Side-chain replacements in a minibinder for Haloferax UspA

The target was the universal stress protein UspA from Haloferax: MYHTVLVPTDGSARSRAAARRAIDLAGVYGASIHALAVIDTADLGLWTASDVPVERVQASLRDDAEMAVEEVASLAADAGVPCETAVRIGVPYREILDATAEADADLVVMATHGRTGLEHAVLGSTTERVVRLSDVAVLTVRE

The starting minibinder was: SKFYAYILGLLIEIEIDENGNISLHLLDDDDDPLGPYSKERGKSLSEEEIKEAYEEALDLAEHIAIIDLEKKAAQ

Predicted structure:
Amino acid sequence: MYHTVLVPTDGSARSRAAARRAIDLAGVYGASIHALAVIDTADLGLWTASDVPVERVQASLRDDAEMAVEEVASLAADAGVPCETAVRIGVPYREILDATAEADADLVVMATHGRTGLEHAVLGSTTERVVRLSDVAVLTVRE
Amino acid sequence: SKFYAYILGLLIEIEIDENGNISLHLLDDDDDPLGPYSKERGKSLSEEEIKEAYEEALDLAEHIAIIDLEKKAAQ
């Protein structure tokens, strides 16, 4: 029986589909959702070569991340499922694993693919590493 | 519909048909949809651990099947 389901989201349609599945399951198990968005430090590194101040880049990425988790929270609220949200900065797979442990989550539900939708490229980074390194069950949703 | 559960280092494919029938399949190295890097763990599990992983995957699959059937009936 699951109590807390960690749901990573990057705001993509695929991550929303995974979130809907997680919310459905949480409703049946009587579990809560912990929605997590990670601001990838690699994205911050790309902006250091531009004229835009780093503070403005960070604010924009935080706004995007907050919108992503708020969308999951809205879906959970519509279903009557408790949901907490978090935004972290770091390496996505590492932050997902750390958040899972810190939230005492017993299930991770995530999309098979990330924002790009490219099965070979995106699958090989975050989802694969979470699957390999997770101490708790991981359910991947293919949409 | 098709889902993948990674439990105790095992990769279990979950298939649920339109009638709610469940098929579970333990994927080996050649069938792994996540690619060549997903198989670094879980190679020396006991029979009891494998059974536990199967039972957990089955529990997930049963709940997904019930949800899907209830949604279909509501349409």
């Amino acid at each position: 029986m699951y109590h807390t389901v960690l749901v990573p989201t990057d705001g993509s349609a695929r991550s929303r589909a995974a979130a809907r599945r997680a919310i459905d399951l949480a409703g049946v198990y009587g579990a809560s959702i912990h929605a997590l968005a990670v601001i990838d430090t690699a994205d911050l590194g790309l902006w250091t070569a531009s004229d835009v101040p780093v503070e403005r880049v960070q604010a924009s990425l935080r706004d995007d991340a907050e919108m992503a988790v708020e969308e999951v929270a809205s879906l959970a609220a519509d279903a009557g499922v408790p949901c907490e949200t978090a935004v972290r900065i770091g390496v996505p797979y590492r932050e997902i694993l750390d958040a899972t442990a810190e939230a005492d989550a017993d299930l991770v539900v995530m999309a098979t693919h990330g924002r790009t939708g490219l099965e070979h490229a995106v699958l090989g980074s975050t989802t694969e590493r979470v699957v390999r390194l997770s101490d708790v069950a991981v359910l991947t949703v293919r949409e | 519909s098709k889902f993948y559960a990674y439990i105790l280092g095992l990769l279990i494919e979950i298939e649920i048909d339109e009638n709610g029938n469940i098929s579970l399949h333990l994927l080996d190295d050649d069938d792994d949809p996540l690619g060549p890097y997903s198989k670094e763990r879980g190679k020396s599990l006991s029979e009891e651990e494998i059974k536990e992983a199967y039972e957990e995957a089955l529990d997930l699959a049963e709940h997904i099947a019930i949800i899907d059937l209830e949604k279909k009936a509501a349409q």

All structures were computed rather than measured, and each effect described rests on a prediction model's assessment of the interface.

The first step, Y4→H, P36→W and L60→A, was predicted to destabilize the complex. Binder H4 kept the backbone hydrogen bond to target T140, and W36 gained contacts with target E128, V131 and R132. Alanine, however, gave up the leucine's packing against target Y2 and Y29, which may have outweighed those gains.

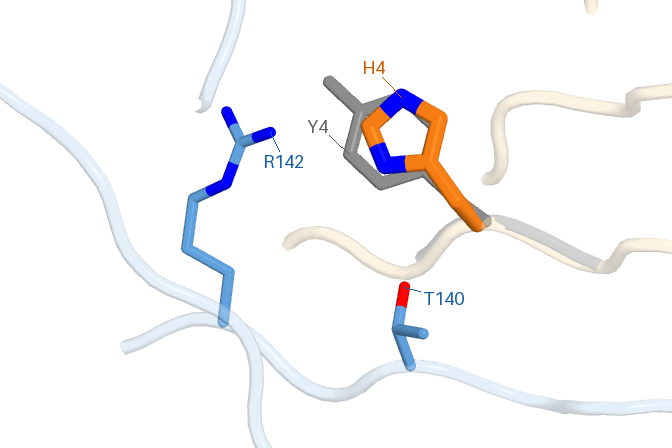
Y4→H beside target T140 and R142, with the old side chain gray, the new one orange and target residues blue. Throughout, dashed lines are the polar contacts of just the one model drawn; the text goes by what most predictions agree on, which may be fewer bonds.

Again from the starting design, F3→Y, I7→Y, L34→E and R41→I were expected to hurt badly. The original residues had touched target R21, V141, A137, L123 and R132. The model could not place the altered binder reliably, so no particular contact could be blamed.

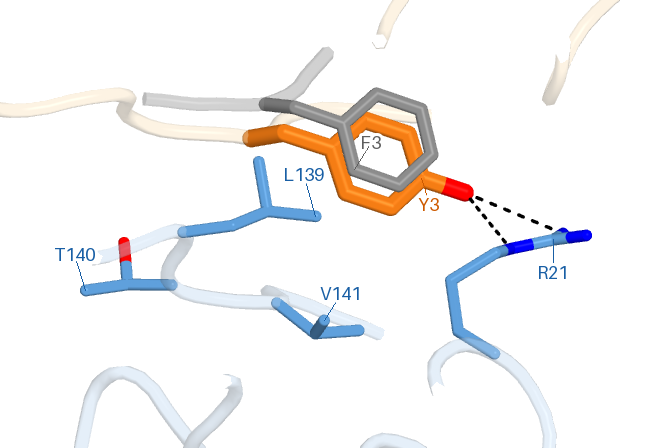
F3→Y with target R21, L139, T140 and V141.

E40→F, E56→N and I67→L together were predicted to destabilize the complex. Binder F40 found no lasting partner, the shorter N56 lost the hydrogen bond to target Y2, and L67 touched target D24 and V28 but no longer L25. Side-chain length and branching may both have mattered.

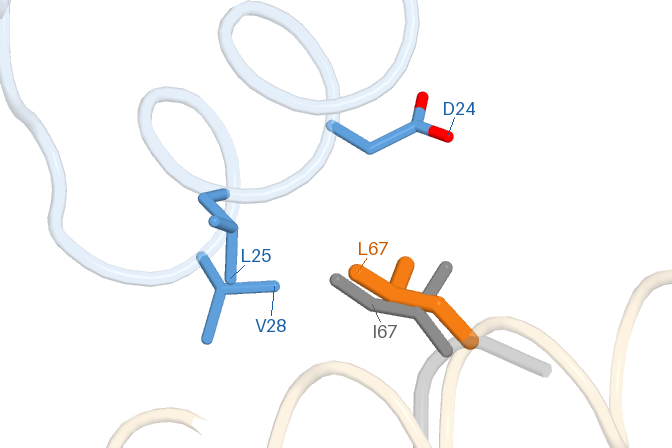
I67→L with target D24, L25 and V28.

For S1→Q, S38→E and I64→Y, the prediction was strong destabilization. Both serines had only grazed the target, whereas binder I64 had rested on target L25. Crowding by tyrosine was plausible, but the binder's position was too uncertain to tell.

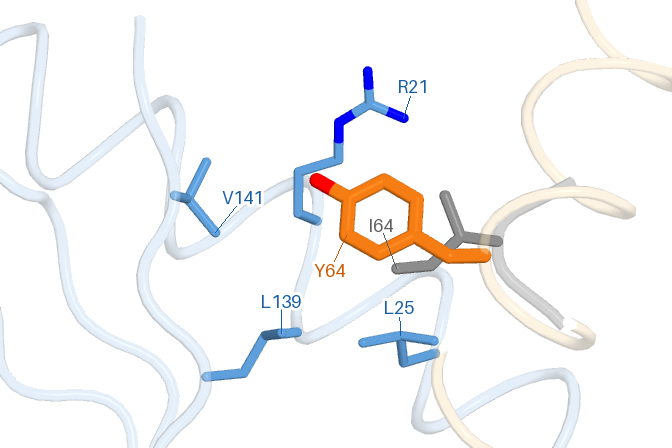
I64→Y with target R21, L25, L139 and V141.

The pair S1→D and L60→F was expected to hurt greatly. Binder D1 formed a salt bridge with target R21, and F60 reached target L107 as well as Y2 and Y29. Yet binder H63 lost its hydrogen bond to target Y29 and binder I67 left target L25, as though the ring had nudged their helix.

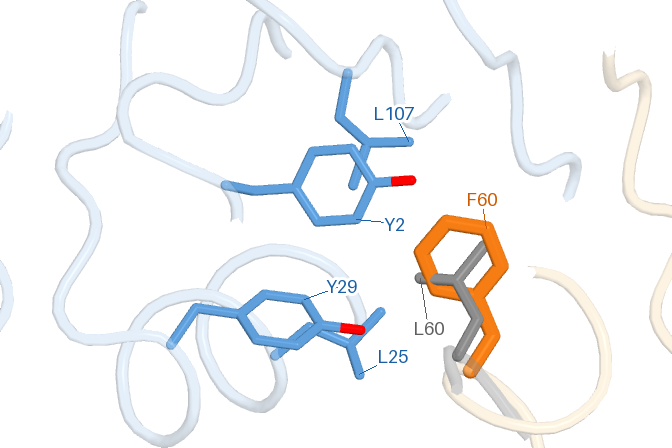
L60→F with target Y2, L25, Y29 and L107.

Next came F3→Q, E40→S and I64→E, predicted to destabilize the complex severely. Glutamine lost the phenyl ring's packing on target R21 and V141, while E64 put a charge against the target's nonpolar L25. A new hydrogen bond from binder S40 to target R132 apparently could not compensate.

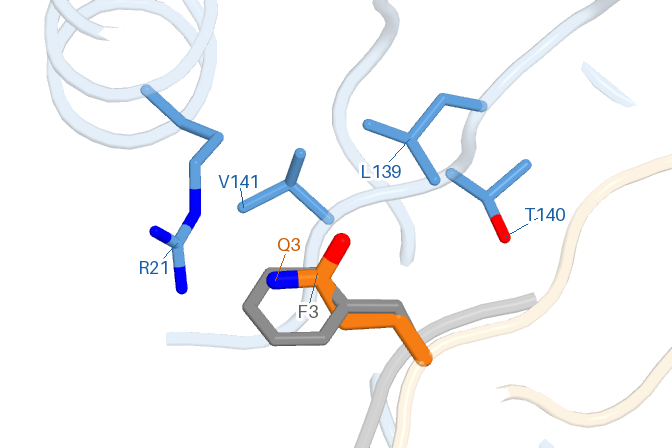
F3→Q with target R21, L139, T140 and V141.

Combining Y37→M, R41→K, L60→I and D68→N was expected to hurt, leaving the starting design as the running best. Binder positions 37 and 41 both let go of target R132, and I60 traded target Y29 for L139. Neutral N68 held target R21 by a hydrogen bond in place of a salt bridge.

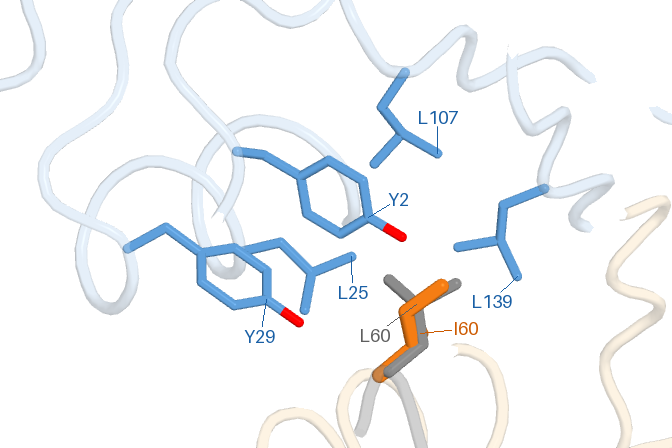
L60→I with target Y2, Y29 and L139.

Y6→F and D32→T were predicted to stabilize the complex, and both entered the running best. The tyrosine had leaned on target V131; phenylalanine also packed against target L123, V138 and T140, keeping the backbone bond to V138. Losing the hydroxyl probably suited this largely nonpolar patch. Binder T32 made no persistent contact, though its contribution was not tested separately.

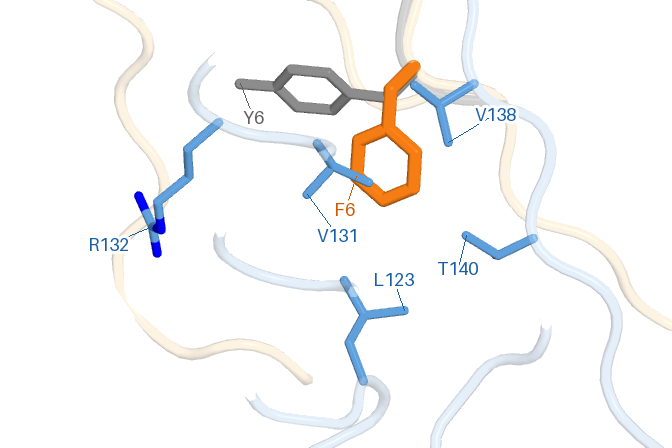
Y6→F with target L123, V131, V138 and T140.

On that background, L11→T, D59→H and H63→M were expected to help, and were carried forward. Binder H59 retained a hydrogen bond to target Y29 and added packing on target M1 and Y29. M63 covered target V28 and Y29 without histidine's hydrogen bond, a reasonable role for a flexible, nonpolar chain. Binder T11 had no regular partner on the target.

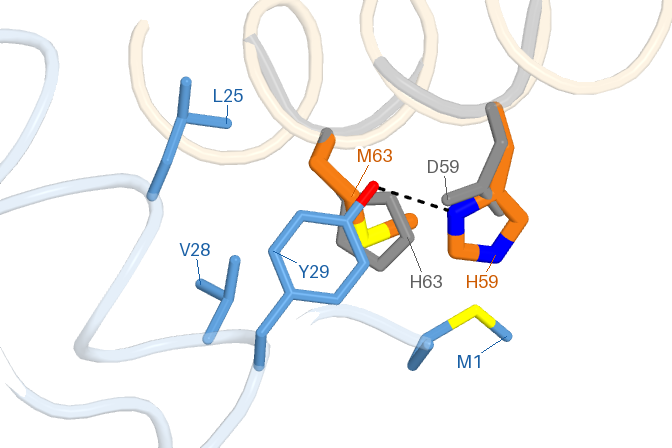
H63→M and D59→H with target M1, L25, V28 and Y29.

With F3→W, A5→D and F6→L, a large destabilization was predicted. Tryptophan preserved the contacts with target R21 and V141, but leucine packed only on target V131. Binder D5 also brought a charge near the target's nonpolar A137, V138 and L139, where shedding water would probably be costly.

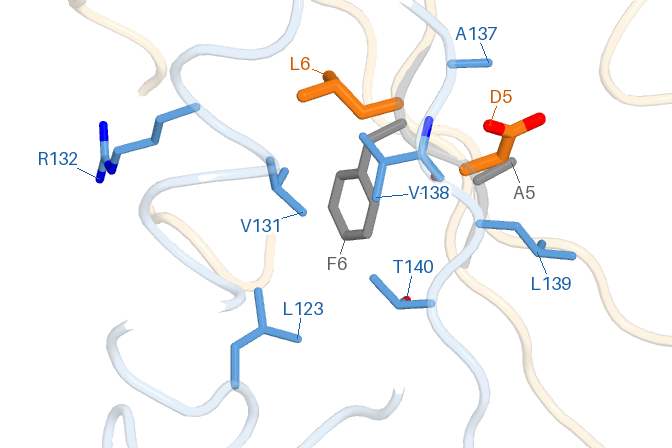
F6→L and A5→D with target V131, A137, V138, L139 and T140.

Another step joined F3→W to I7→V and S38→G, and was expected to hurt considerably. Binder W3 added target L139 to its contacts, the smaller V7 nearly lost target A137, and binder K71 came close to the like-charged target R21. Glycine might also have loosened its helix. Tryptophan was now suspect, but had not been tried alone.

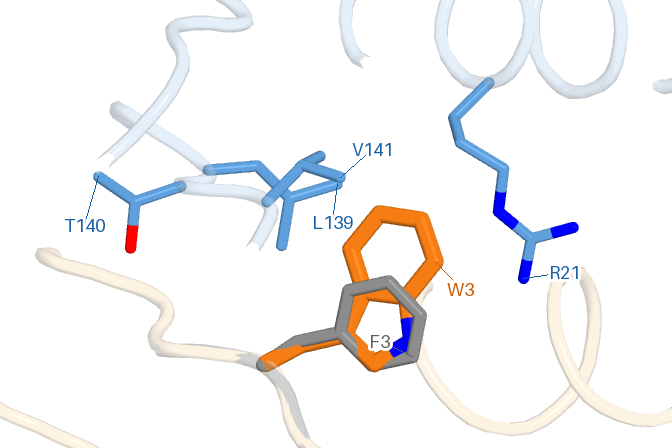
F3→W with target R21, L139, T140 and V141.

The replacements I16→V, P36→K, Y37→M and K72→A were predicted to stabilize the complex and joined the running best. Methionine lay against target V131 and R132, as the tyrosine had in the previous running best, and the other three made no sustained contact. The contacts did not explain the gain.

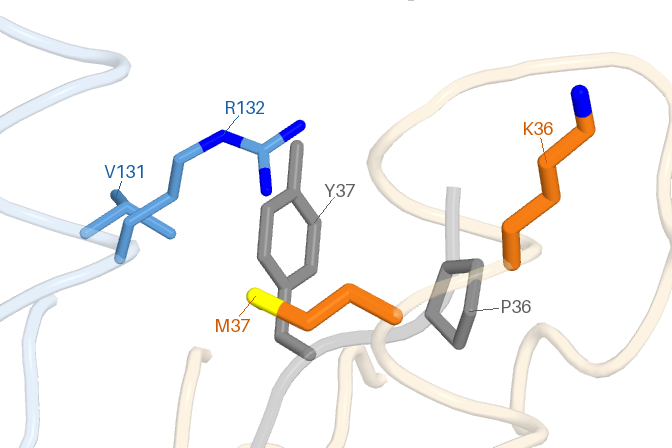
Y37→M and P36→K with target V131 and R132.

From there, E13→S, I14→A, P33→Y and D68→Y were expected to hurt substantially. Binder Y33 gained packing on target E128, but Y68 forfeited the salt bridge to target R21, and binder F3 slid from target R21 and V141 to L139. The aspartate may have helped hold that arginine beside the ring.

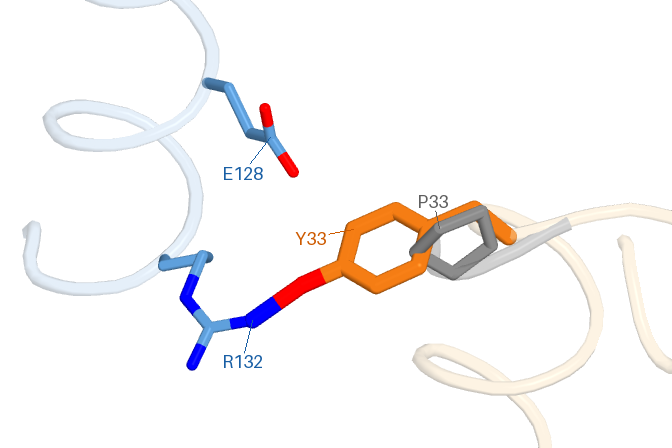
P33→Y with target E128 and R132.

F3→D, T32→W, M37→P and H59→E were predicted to destabilize the complex sharply. Binder D3 exchanged aromatic packing for a salt bridge with target R21, and E59 lost the hydrogen bond to target Y29. Proline gave up methionine's contacts with target V131 and R132. Binder W32 reached target L123, apparently too little to offset these losses.

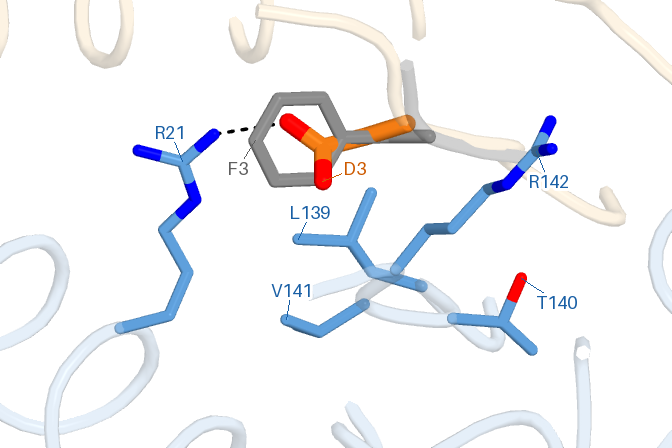
F3→D with target R21, L139 and V141.

The set F6→Y, E56→I and I67→Y was expected to hurt a great deal. With the hydroxyl restored, binder position 6 lost target L123, while I56 could not hydrogen-bond to target Y2. Binder Y67 bonded to target D24 but abandoned L25 and V28, and the salt bridge between binder K71 and target D24 disappeared.

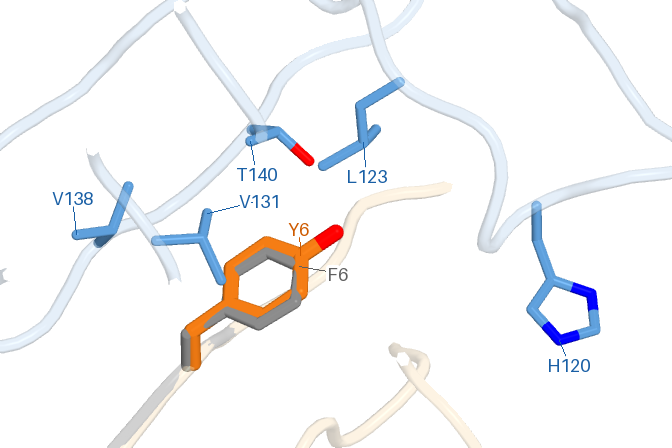
F6→Y with target L123, V131, V138 and T140.

For P33→H with D68→W, the model predicted a major destabilization. Histidine gained a hydrogen bond to target E128, but tryptophan made no lasting contact in place of the salt bridge to target R21. This again suggested that the acid mattered, although both aromatic replacements of binder D68 had come with a change at P33.

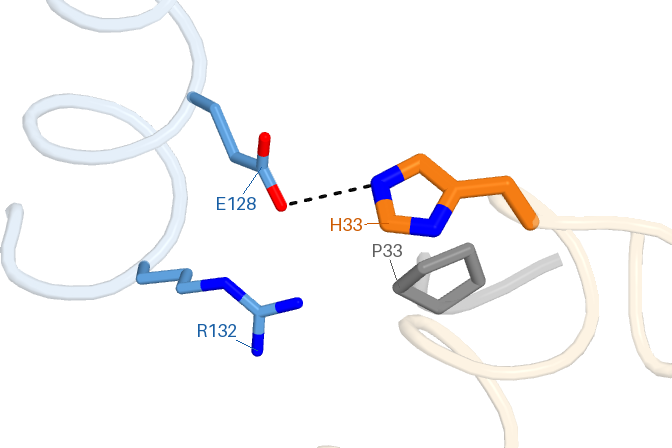
P33→H with target E128 and R132.

L8→D, S23→E, G42→A and H59→D were expected to make little difference and were not kept. The first three did not engage the target, and D59 still hydrogen-bonded to and packed against target Y29. Histidine therefore seemed dispensable there, provided that contact survived.

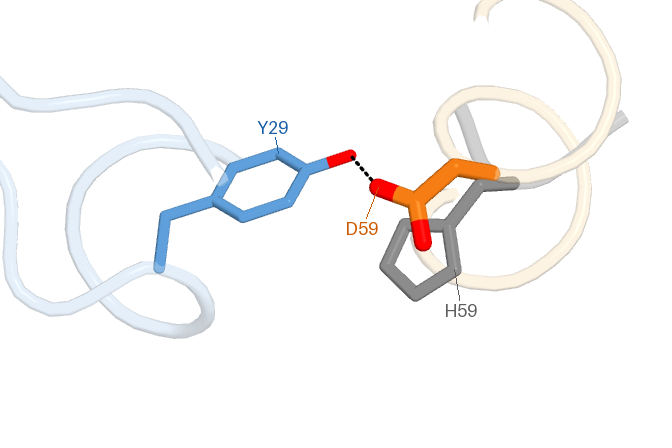
H59→D with target Y29.

Pairing F6→V with I64→W was predicted to destabilize the complex strongly. Valine kept the backbone bond but packed only on target V131, losing the ring's wider coverage. Binder W64 took over target R21 and V141 while binder F3 moved to target L139, suggesting that the two rings competed for one site.

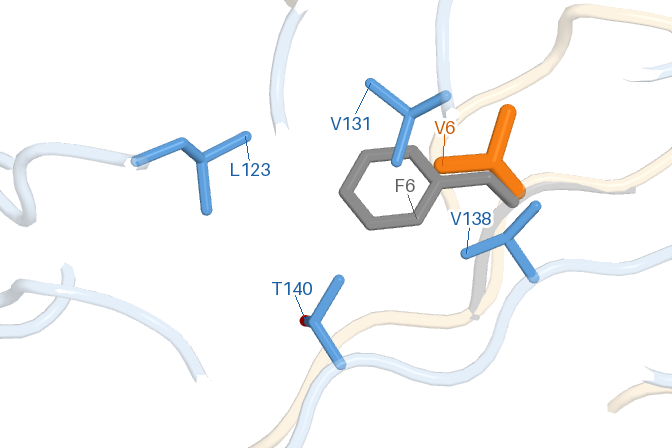
F6→V with target L123, V131, V138 and T140.

The overall best design carried Y6→F, L11→T, I16→V, D32→T, P36→K, Y37→M, D59→H, H63→M and K72→A. Together these were predicted to stabilize the complex greatly relative to the start, with a confidently modelled interface. Its sequence was: SKFYAFILGLTIEIEVDENGNISLHLLDDDDTPLGKMSKERGKSLSEEEIKEAYEEALHLAEMIAIIDLEKAAAQ

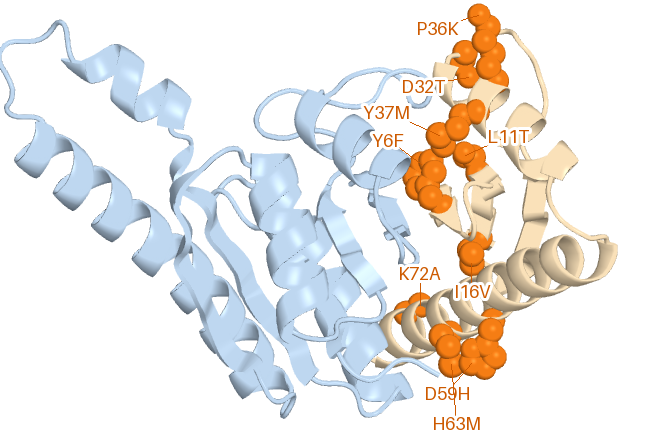
The whole final complex, with the target pale blue, the binder pale orange and side chains that differ from the start as orange spheres.

The predictions favored a binder strand whose backbone, at positions 4 and 6, paired with target T140 and V138. Phenylalanine suited binder position 3, against target R21 and V141, and position 6, against target L123, V131, V138 and T140. Nonpolar binder L34 and M37 added coverage of target L123, V131 and R132.

Along the binder's second helix, the predictions favored medium-sized nonpolar side chains at 60, 63, 64 and 67, by the target surface formed by Y2, L25, V28 and Y29. Polar partners flanked them: binder E56 for target Y2, histidine or aspartate at 59 for target Y29, binder D68 for target R21, and binder K71 for target D24.

Because replacements always came in groups, the things to avoid remained inferences: replacing either phenylalanine, putting aromatic bulk at binder positions 60, 64 or 67, setting a charge against nonpolar surface, and removing the acids at 56 or 68. New contacts elsewhere did not rescue the predicted binding of designs with those changes.